The target was a cytochrome b5 heme-binding domain-containing protein from Culicomorpha, the group of flies that includes the mosquitoes. Domains of this family typically hold a heme between two histidines. The binder was a 66-residue minibinder whose contacts came from two helices, here called helix 1 and helix 2.

Target sequence: MATKEFTIAEVAEHNKREDLYLIIKDEVYDLTKFAQEHPGGEEILVEYAGKESTEAFDDIGHSQDAKDIMKKYHVGTIVEDERRSNKKKQKEEQKKSSSSSWFSNIKSKFF

Starting binder sequence: SEEEEVERYMEIVKRRSEEAERRLREARRNGASPEEIERLEDYYIFNEFILIAIYMMLKELRRRRQ

The two are predicted to dock like this:
């Protein structure tokens, strides 16, 4: 288990095809190799890079096999003060800009 | 609608992930090389990560609709 710790802001900086991280259950995963290996979806990973994805991960429901494979990409943990386990309120929905502009930009990149 | 478009994309990636899982299980059963197993594992988990991102997008669209 890696012991490197990241702030959420640090992880959010890894938001490019050549440098792409994701946060699941306070753990940080390096997904960079996927940006070049498989066309057809990597752009949405870049769009959500550095963001909290625990609810989505849990709601989808992943096999134990998938969870075991994920360990290969683990690179660290969120610093204690910023961990989801230490916060009761999570306000992720406040990032509202013009919604039509937001979806148009995403749509043109992925669909 | 926007939700319907995202749901269709999610269905496409779900099917890709299911096929990737089947191929991985078959390769393991047939004794494929470690390199082939790793390639199939990477492709499978790549699709699973994409599903996470699509689901986050879908939740955001639903939240904005009110």
């Amino acid at each position: 288990m890696a012991t490197k710790e990241f702030t959420i802001a640090e992880v959010a900086e890894h938001n490019k095809r050549e440098d792409l991280y994701l946060i699941i259950k306070d753990e940080v995963y390096d997904l960079t190799k996927f940006a070049q290996e498989h066309p057809g979806g990597e752009e949405i990973l870049v769009e959500y890079a550095g963001k909290e994805s625990t609810e989505a991960f849990d709601d989808i429901g992943h096999s134990q096999d998938a969870k075991d494979i994920m360990k290969k990409y683990h690179v660290g943990t969120i610093v204690e003060d910023e961990r989801r386990s230490n916060k009761k309120k999570q306000k992720e929905e406040q990032k509202k800009s013009s919604s039509s502009s937001w979806f148009s930009n995403i749509k043109s990149k992925f669909f | 609608s926007e939700e319907e478009e995202v749901e269709r994309y999610m269905e496409i990636v779900k099917r890709r992930s299911e096929e990737a899982e089947r191929r991985l299980r078959e390769a393991r059963r047939n004794g494929a090389s470690p390199e082939e197993i790793e390639r199939l594992e990477d492709y499978y988990i790549f699709n699973e990560f994409i599903l996470i991102a699509i689901y986050m997008m879908l939740k955001e669209l639903r939240r904005r609709r009110q």

The site on the target combined greasy and charged surface. Its nonpolar part included F34, I44, L45, F57, I60, A66, I69 and M70. Around these lay the acidic residues E47, E55, D59 and D65, the basic residues K33 and K72, and two histidines, H38 and H62. Helix 2 of the binder supplied most of the contacts. I45, F46 and F49 packed around the target's F34, while E41 and D42 formed salt bridges with K72, and D42 also with K33. Further along, Y55 and K59 met the target's E55, A56, D59 and I60. Helix 1 contributed less, chiefly a salt bridge from R28 to D65 and a few contacts with the target's C-terminal tail.

The structures and the effects on binding were both computed, the latter by scoring modelled interfaces, and nothing was measured. Each candidate was compared with the running best, which at the outset was the starting design.

The first candidate carried Y43→G + I50→M, both in helix 2. Y43 had packed on the target's H38, and I50 on G41 and L45. Predicted binding was essentially unchanged, and the starting design was kept. G43 made no lasting contact with the target, whereas M50 kept both of its neighbours and added I44. The longer methionine may have made up for the missing tyrosine, though the pair cannot be separated.

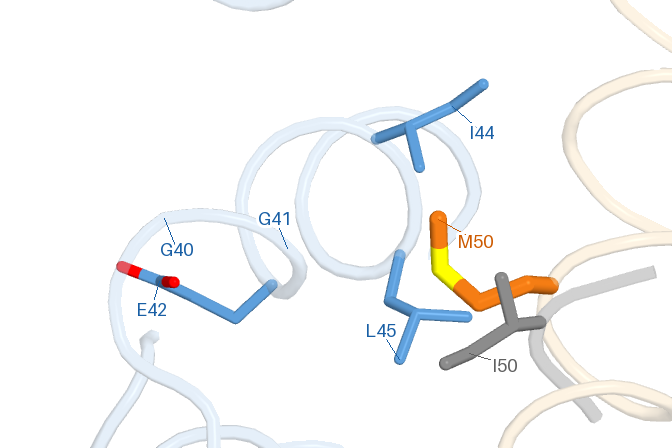
Close-up of I50→M, with the old side chain in gray, the new one in orange and the target's G40, G41, E42, I44 and L45 in blue. In every panel, a dashed line is a polar contact in that particular model; the text follows the consensus of the predictions, so the two can differ.

Next came F46→D + K59→F. In the running best, F46 packed on the target's F34, H38 and L45, and K59 formed salt bridges with E55 and D59. This candidate ranked far worse in the prediction and was dropped. The model gave no trustworthy placement of the binder, so its new contacts cannot be read. A charged aspartate is a poor substitute for phenylalanine among nonpolar neighbours, and phenylalanine cannot replace lysine's charge; either change could have contributed.

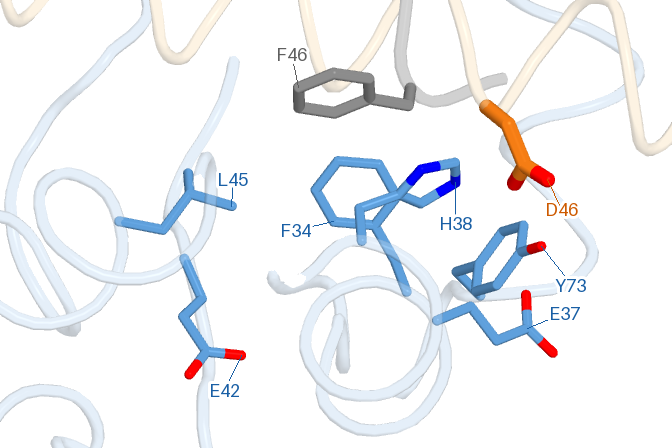
Close-up of F46→D, with the target's F34, E37, H38, E42, L45 and Y73.

The mutation E48→D shortened an acidic side chain in helix 2 that had hydrogen-bonded to the target's H62 and packed against it. Predicted affinity stayed about level, so the running best stood. D48 kept both the hydrogen bond and the packing, while I45 lost its contact with Y73 and F46 its contact with H38. The retained acid probably explains why so little changed.

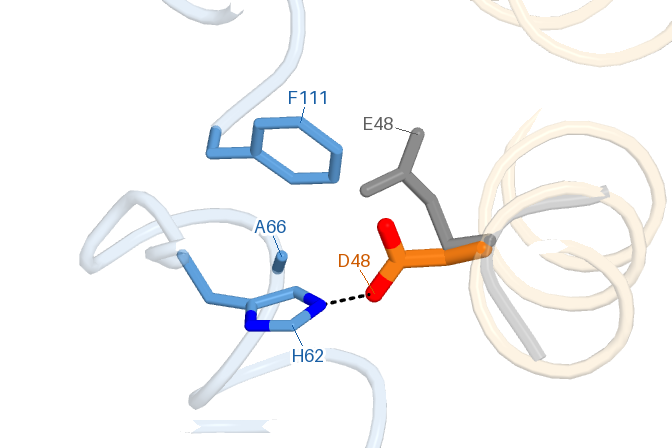
Close-up of E48→D, with the old binder laid onto the new pose and the target's H62, A66 and F111.

E48→D also appeared in a candidate with a second mutation, E48→D + L51→M. L51, in helix 2, had made only marginal contact with the target's I60. Predicted binding held steady, and the running best was not replaced. D48 again bonded to H62 and packed on it, and M51 touched I60 as lightly as leucine had. Exchanging one nonpolar side chain for another at so slight a contact would be expected to matter little.

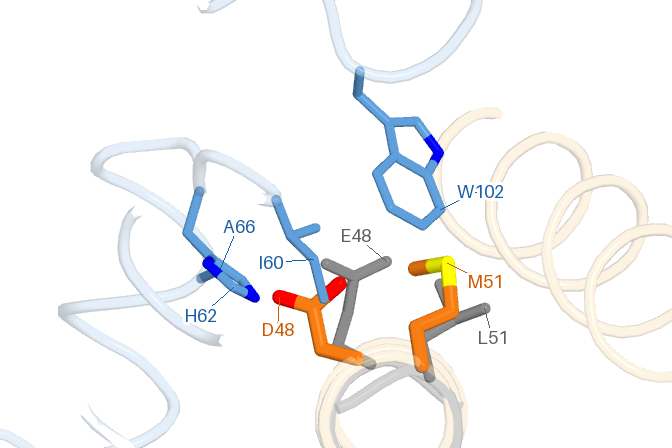
Close-up of E48→D + L51→M, with the old binder laid onto the new pose and the target's I60, H62, A66 and W102.

Y9→L + I52→V touched both helices. Y9, in helix 1, had packed on F111 in the target's tail; I52, in helix 2, had packed on F57, I60 and H62. The candidate came out level with the running best and was not carried forward. L9 moved to the neighbouring F110, and V52 kept F57 and I60 but lost H62. Both replacements remained nonpolar, which may be why the prediction barely responded.

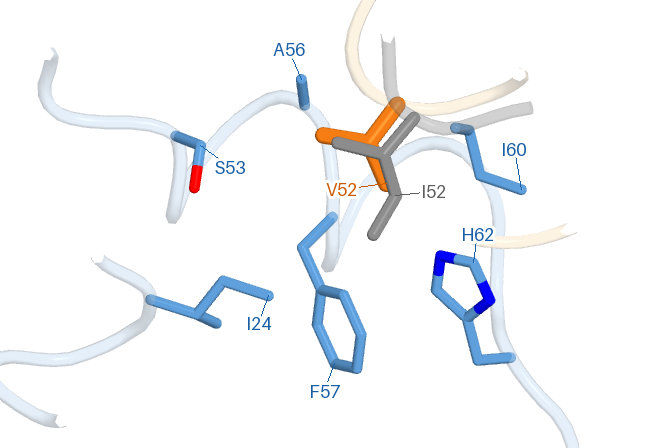
Close-up of I52→V, with the target's I24, S53, A56, F57, I60 and H62.

The mutation Y55→M acted further along helix 2, where the tyrosine had packed on the target's A56, D59 and I60 and hydrogen-bonded to D59. It was predicted to boost binding, and the candidate became the new running best. M55 packed on the same three residues without the hydrogen bond. Nearby, the binder's K59 exchanged its salt bridge with E55 for packing on E55 and A56. These contacts do not clearly account for the gain; perhaps the bulk of a tyrosine was simply not needed here.

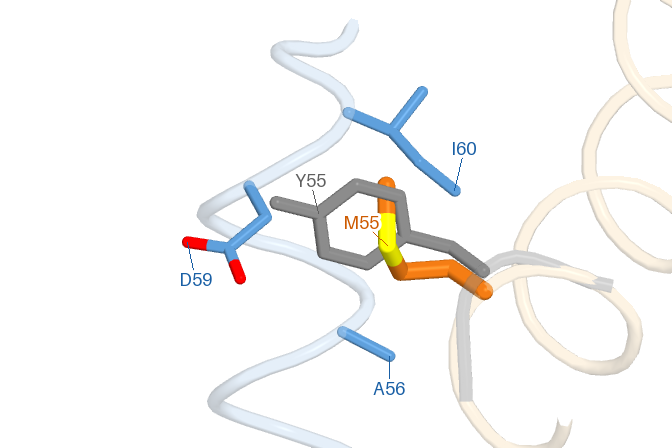
Close-up of Y55→M, with the target's A56, D59 and I60.

From this new reference, A53→P + M55→H altered two nearby positions in helix 2. A53 had packed on the target's I44, L45 and Y48, and M55 on A56, D59 and I60. Predicted affinity fell sharply, and the candidate was rejected. Yet P53 kept all three of its neighbours, and H55 kept its own while adding a hydrogen bond to D59. The listed contacts therefore do not explain the drop. Proline generally disrupts a helix when placed within it, which is a plausible cause, but the histidine was not tested alone.

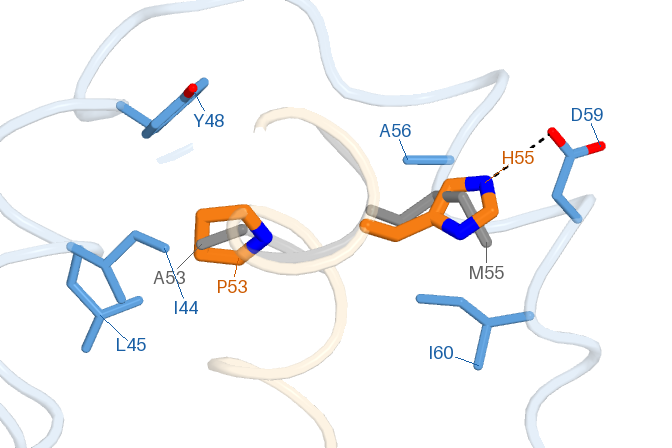
Close-up of A53→P + M55→H, with the target's I44, L45, Y48, A56, D59 and I60.

F46→Y kept an aromatic ring in helix 2 and added a hydroxyl. In the running best, F46 packed on the target's F34, P39, E42 and L45. The candidate was predicted to bind about as well, and the reference did not change. Y46 retained only the packing on F34 in this model. The shared aromatic ring may have been enough to preserve the prediction.

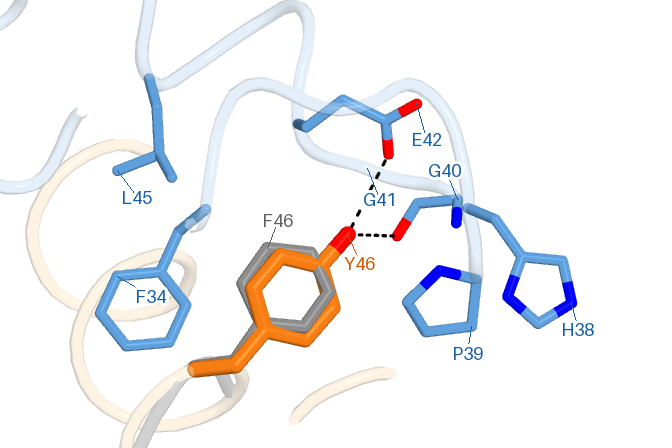
Close-up of F46→Y, with the target's F34, H38, P39, G40, G41, E42 and L45.

R16→T fell in helix 1, where the arginine side chain had hydrogen-bonded to the backbone of the target's G40. The candidate neither gained nor lost appreciably in the prediction, and the running best was retained. T16 made no steady contact with the target. Elsewhere, I50 moved its packing from G41 to I44, and M56 lost A56. The arginine's hydrogen bond apparently contributed little to the predicted affinity.

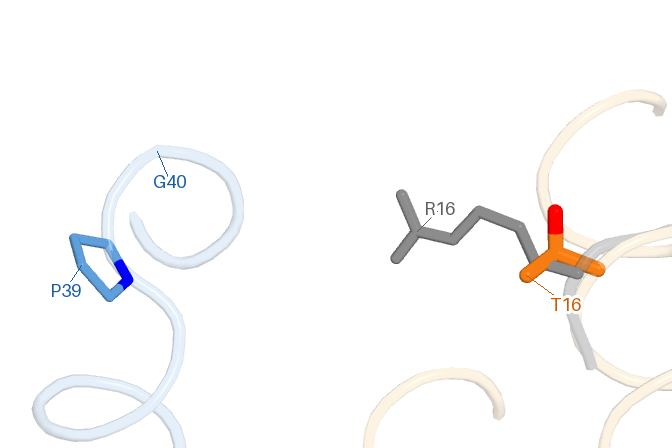
Close-up of R16→T, with the target's P39 and G40.

E41→Y replaced an acid in helix 2 that had packed on the target's I69 and formed a salt bridge with K72. The candidate ranked worse and was set aside. Y41 still packed on I69 but could not pair with the lysine. The binder's E38 took up a salt bridge with K72, while the one between R28 and D65 disappeared. Loss of the negative charge at position 41 is a likely contributor.

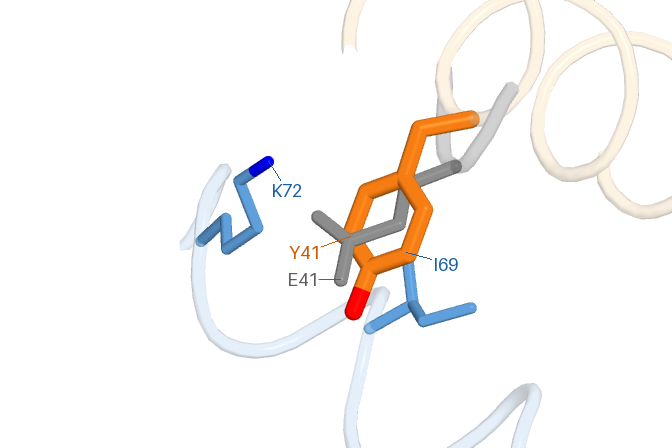
Close-up of E41→Y, with the target's I69 and K72.

I50→T + M57→R exchanged two nonpolar residues of helix 2 for polar ones. I50 had packed on the target's G41 and L45, and M57 on I44, Y48 and I106. Predicted binding improved, and this candidate became the running best. T50 only grazed I44 and L45. R57 kept I44 and Y48, lost I106, and gained a salt bridge with E47 and a hydrogen bond to Y48. The new charge pairing offers a reasonable explanation, but the two mutations were not separated.

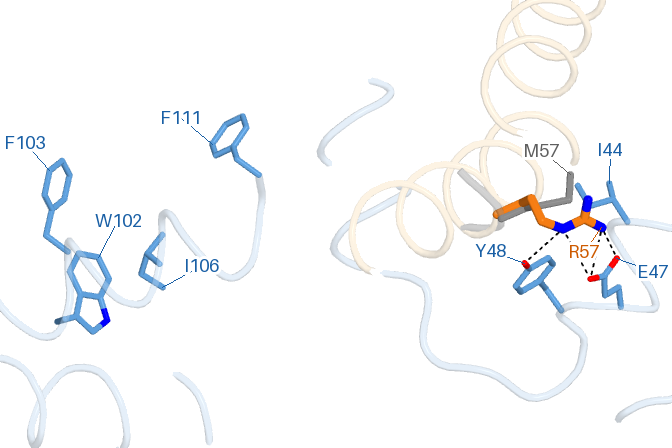
Close-up of M57→R, with the target's I44, E47, Y48, W102, F103, I106 and F111.

F46→Y was then modelled again, now in the updated running best, where F46 packed on the target's F34, H38 and L45. Its predicted effect was again negligible, and the reference stayed in place. This time Y46 packed on F34, H38 and E42, and its side chain hydrogen-bonded to the backbone of E42. That polar contact may have offset the lost packing on L45.

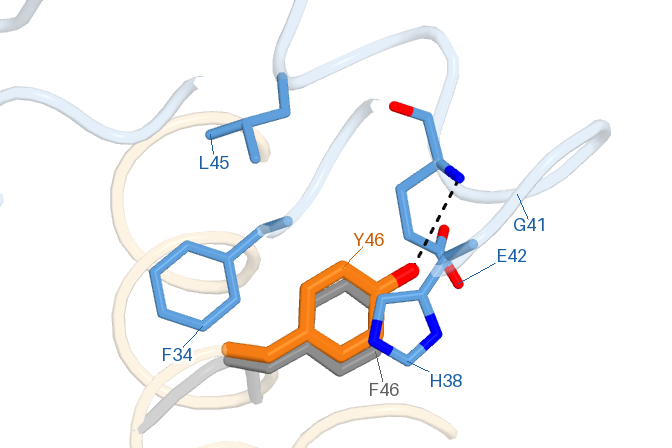
Close-up of F46→Y in the updated binder, with the target's F34, H38, G41, E42 and L45.

I45→V trimmed a nonpolar side chain in helix 2 that had packed on the target's F34, A66, I69, M70 and Y73. The candidate came out ahead in the prediction and was adopted as the running best. V45 kept every one of these neighbours except Y73. A lost contact does not by itself explain a gain; one possibility is that the smaller side chain fitted with less crowding.

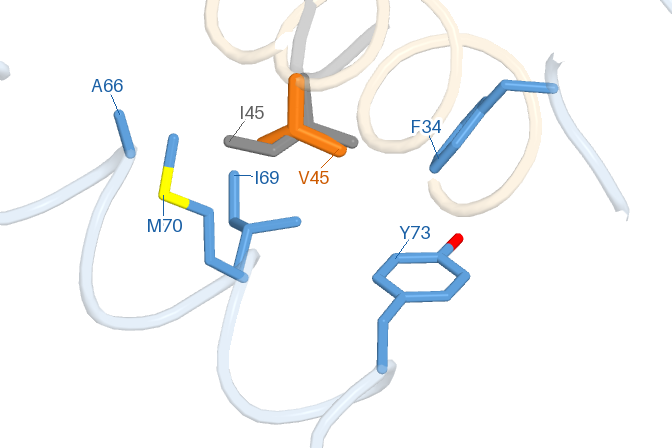
Close-up of I45→V, with the target's F34, A66, I69, M70 and Y73.

F49→S removed an aromatic residue of helix 2 that had packed on the target's L31, F34 and M70. It was predicted to diminish binding, and the candidate was discarded. S49 kept F34 and reached L45, but lost L31 and M70, while the binder's V45 lost A66. A small polar serine offers much less nonpolar surface than phenylalanine, which probably weakened the packing.

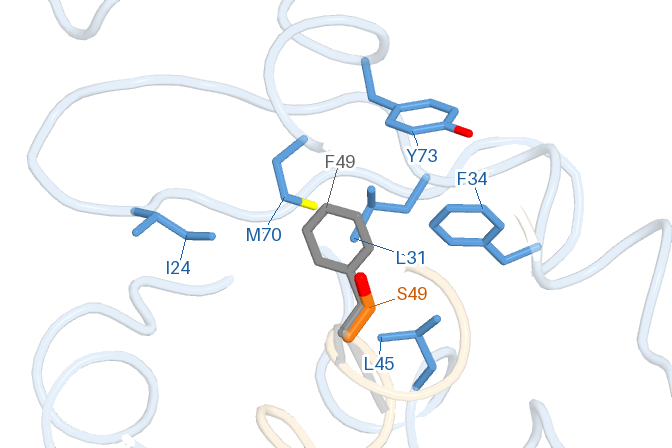
Close-up of F49→S, with the target's I24, L31, F34, L45, M70 and Y73.

E48→V replaced the acid that, in the running best, hydrogen-bonded to the target's H62 and packed on H62 and A66. Predicted binding was reduced, and the mutation was not kept. V48 still packed on H62 but lost A66, and it could not supply the hydrogen bond. The loss of that polar contact is a likely reason.

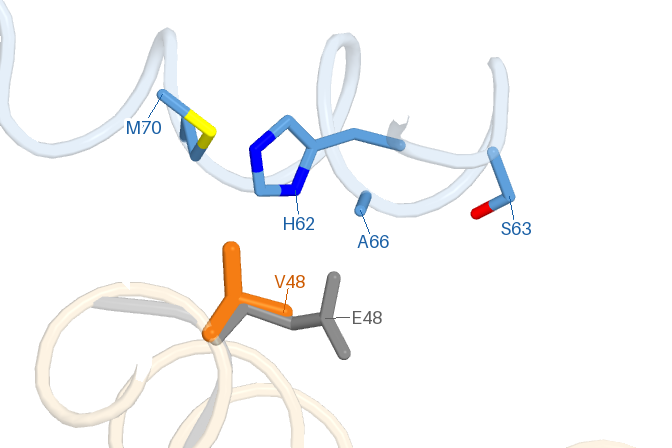
Close-up of E48→V, with the target's H62, S63, A66 and M70.

M55→N put a polar residue where methionine had packed on the target's A56, D59 and I60. The candidate matched the running best in predicted affinity and did not displace it. N55 packed on A56 and I60, and its side chain hydrogen-bonded to D59 and to the backbone of A56. These polar contacts may have balanced the smaller nonpolar surface.

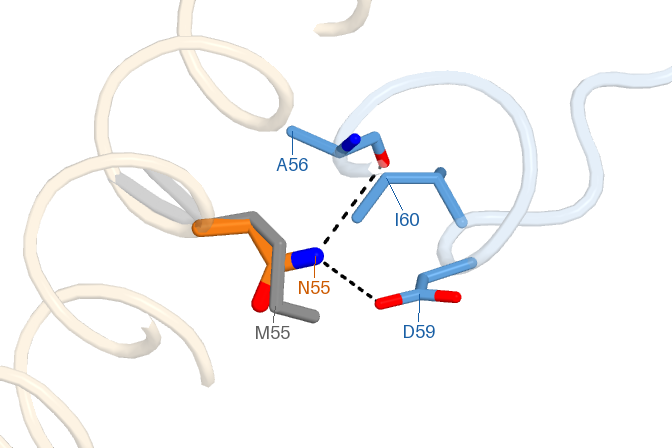
Close-up of M55→N, with the old binder laid onto the new pose and the target's A56, D59 and I60.

Y44→L + V45→Y changed two adjacent residues of helix 2. Y44 had hydrogen-bonded to the target's S63 and packed on A66 and I69, and V45 had packed on F34, A66, I69 and M70. The candidate ranked far worse and was rejected. L44 merely brushed D65, while Y45 packed on F34, I69 and Y73 but lost A66 and M70. Losing the tyrosine's polar contact at 44 and adding bulk at 45 could each have hurt, and their shares are unknown.

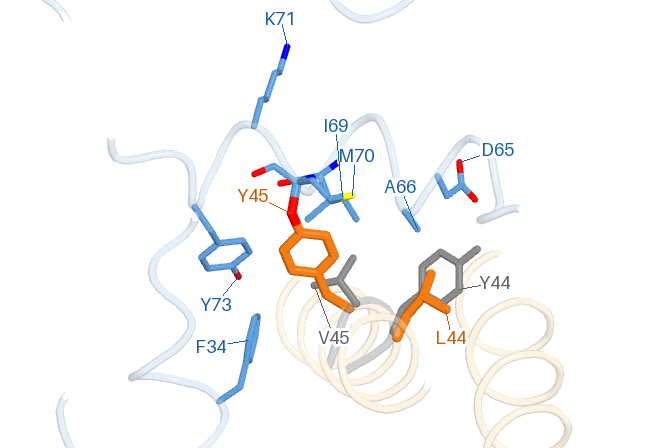
Close-up of Y44→L + V45→Y, with the target's F34, D65, A66, I69, M70, K71 and Y73.

The best design overall was therefore the one carrying I45→V, I50→T, Y55→M and M57→R, and it ranked far better than the starting design in the prediction.

Final binder sequence: SEEEEVERYMEIVKRRSEEAERRLREARRNGASPEEIERLEDYYVFNEFTLIAIMMRLKELRRRRQ

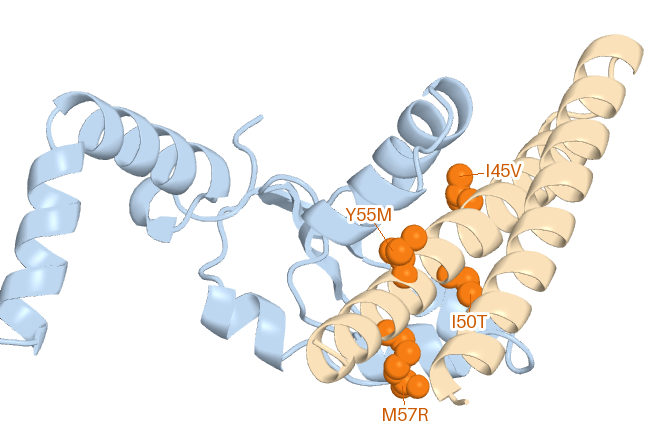
The whole final complex, with the target in pale blue, the binder in pale orange and the side chains that differ from the start as orange spheres.

For this target, the predictions favor a binder whose second helix carries a nonpolar core flanked by charges matched to the target. Position 49 is best served by a large aromatic residue against L31, F34 and M70, since serine fell behind. Position 46 accepts phenylalanine or tyrosine; aspartate there appeared only in a failed pair, so the case against it is suggestive. At position 45 a compact nonpolar side chain is favored, with valine ahead of isoleucine. Tyrosine did badly there, but only alongside the loss of Y44, whose own contacts with S63, A66 and I69 seem worth keeping.

Among the charged positions, an acid at 41 suits K72, and an acid at 48, either glutamate or aspartate, suits H62. D42 faces K33 and K72 and R28 faces D65, although neither was varied. Arginine at 57 is a promising partner for E47, with the reservation that it arrived together with I50→T. At position 55, methionine was preferred to tyrosine, and asparagine did equally well.

Other places appear more forgiving: R16→T alone, and the pairs Y43→G + I50→M and Y9→L + I52→V, left the prediction about where it was. The changes to avoid are those that remove the acids at 41 and 48 or the aromatic ring at 49. Proline within helix 2 also calls for caution, although its one trial included a second mutation.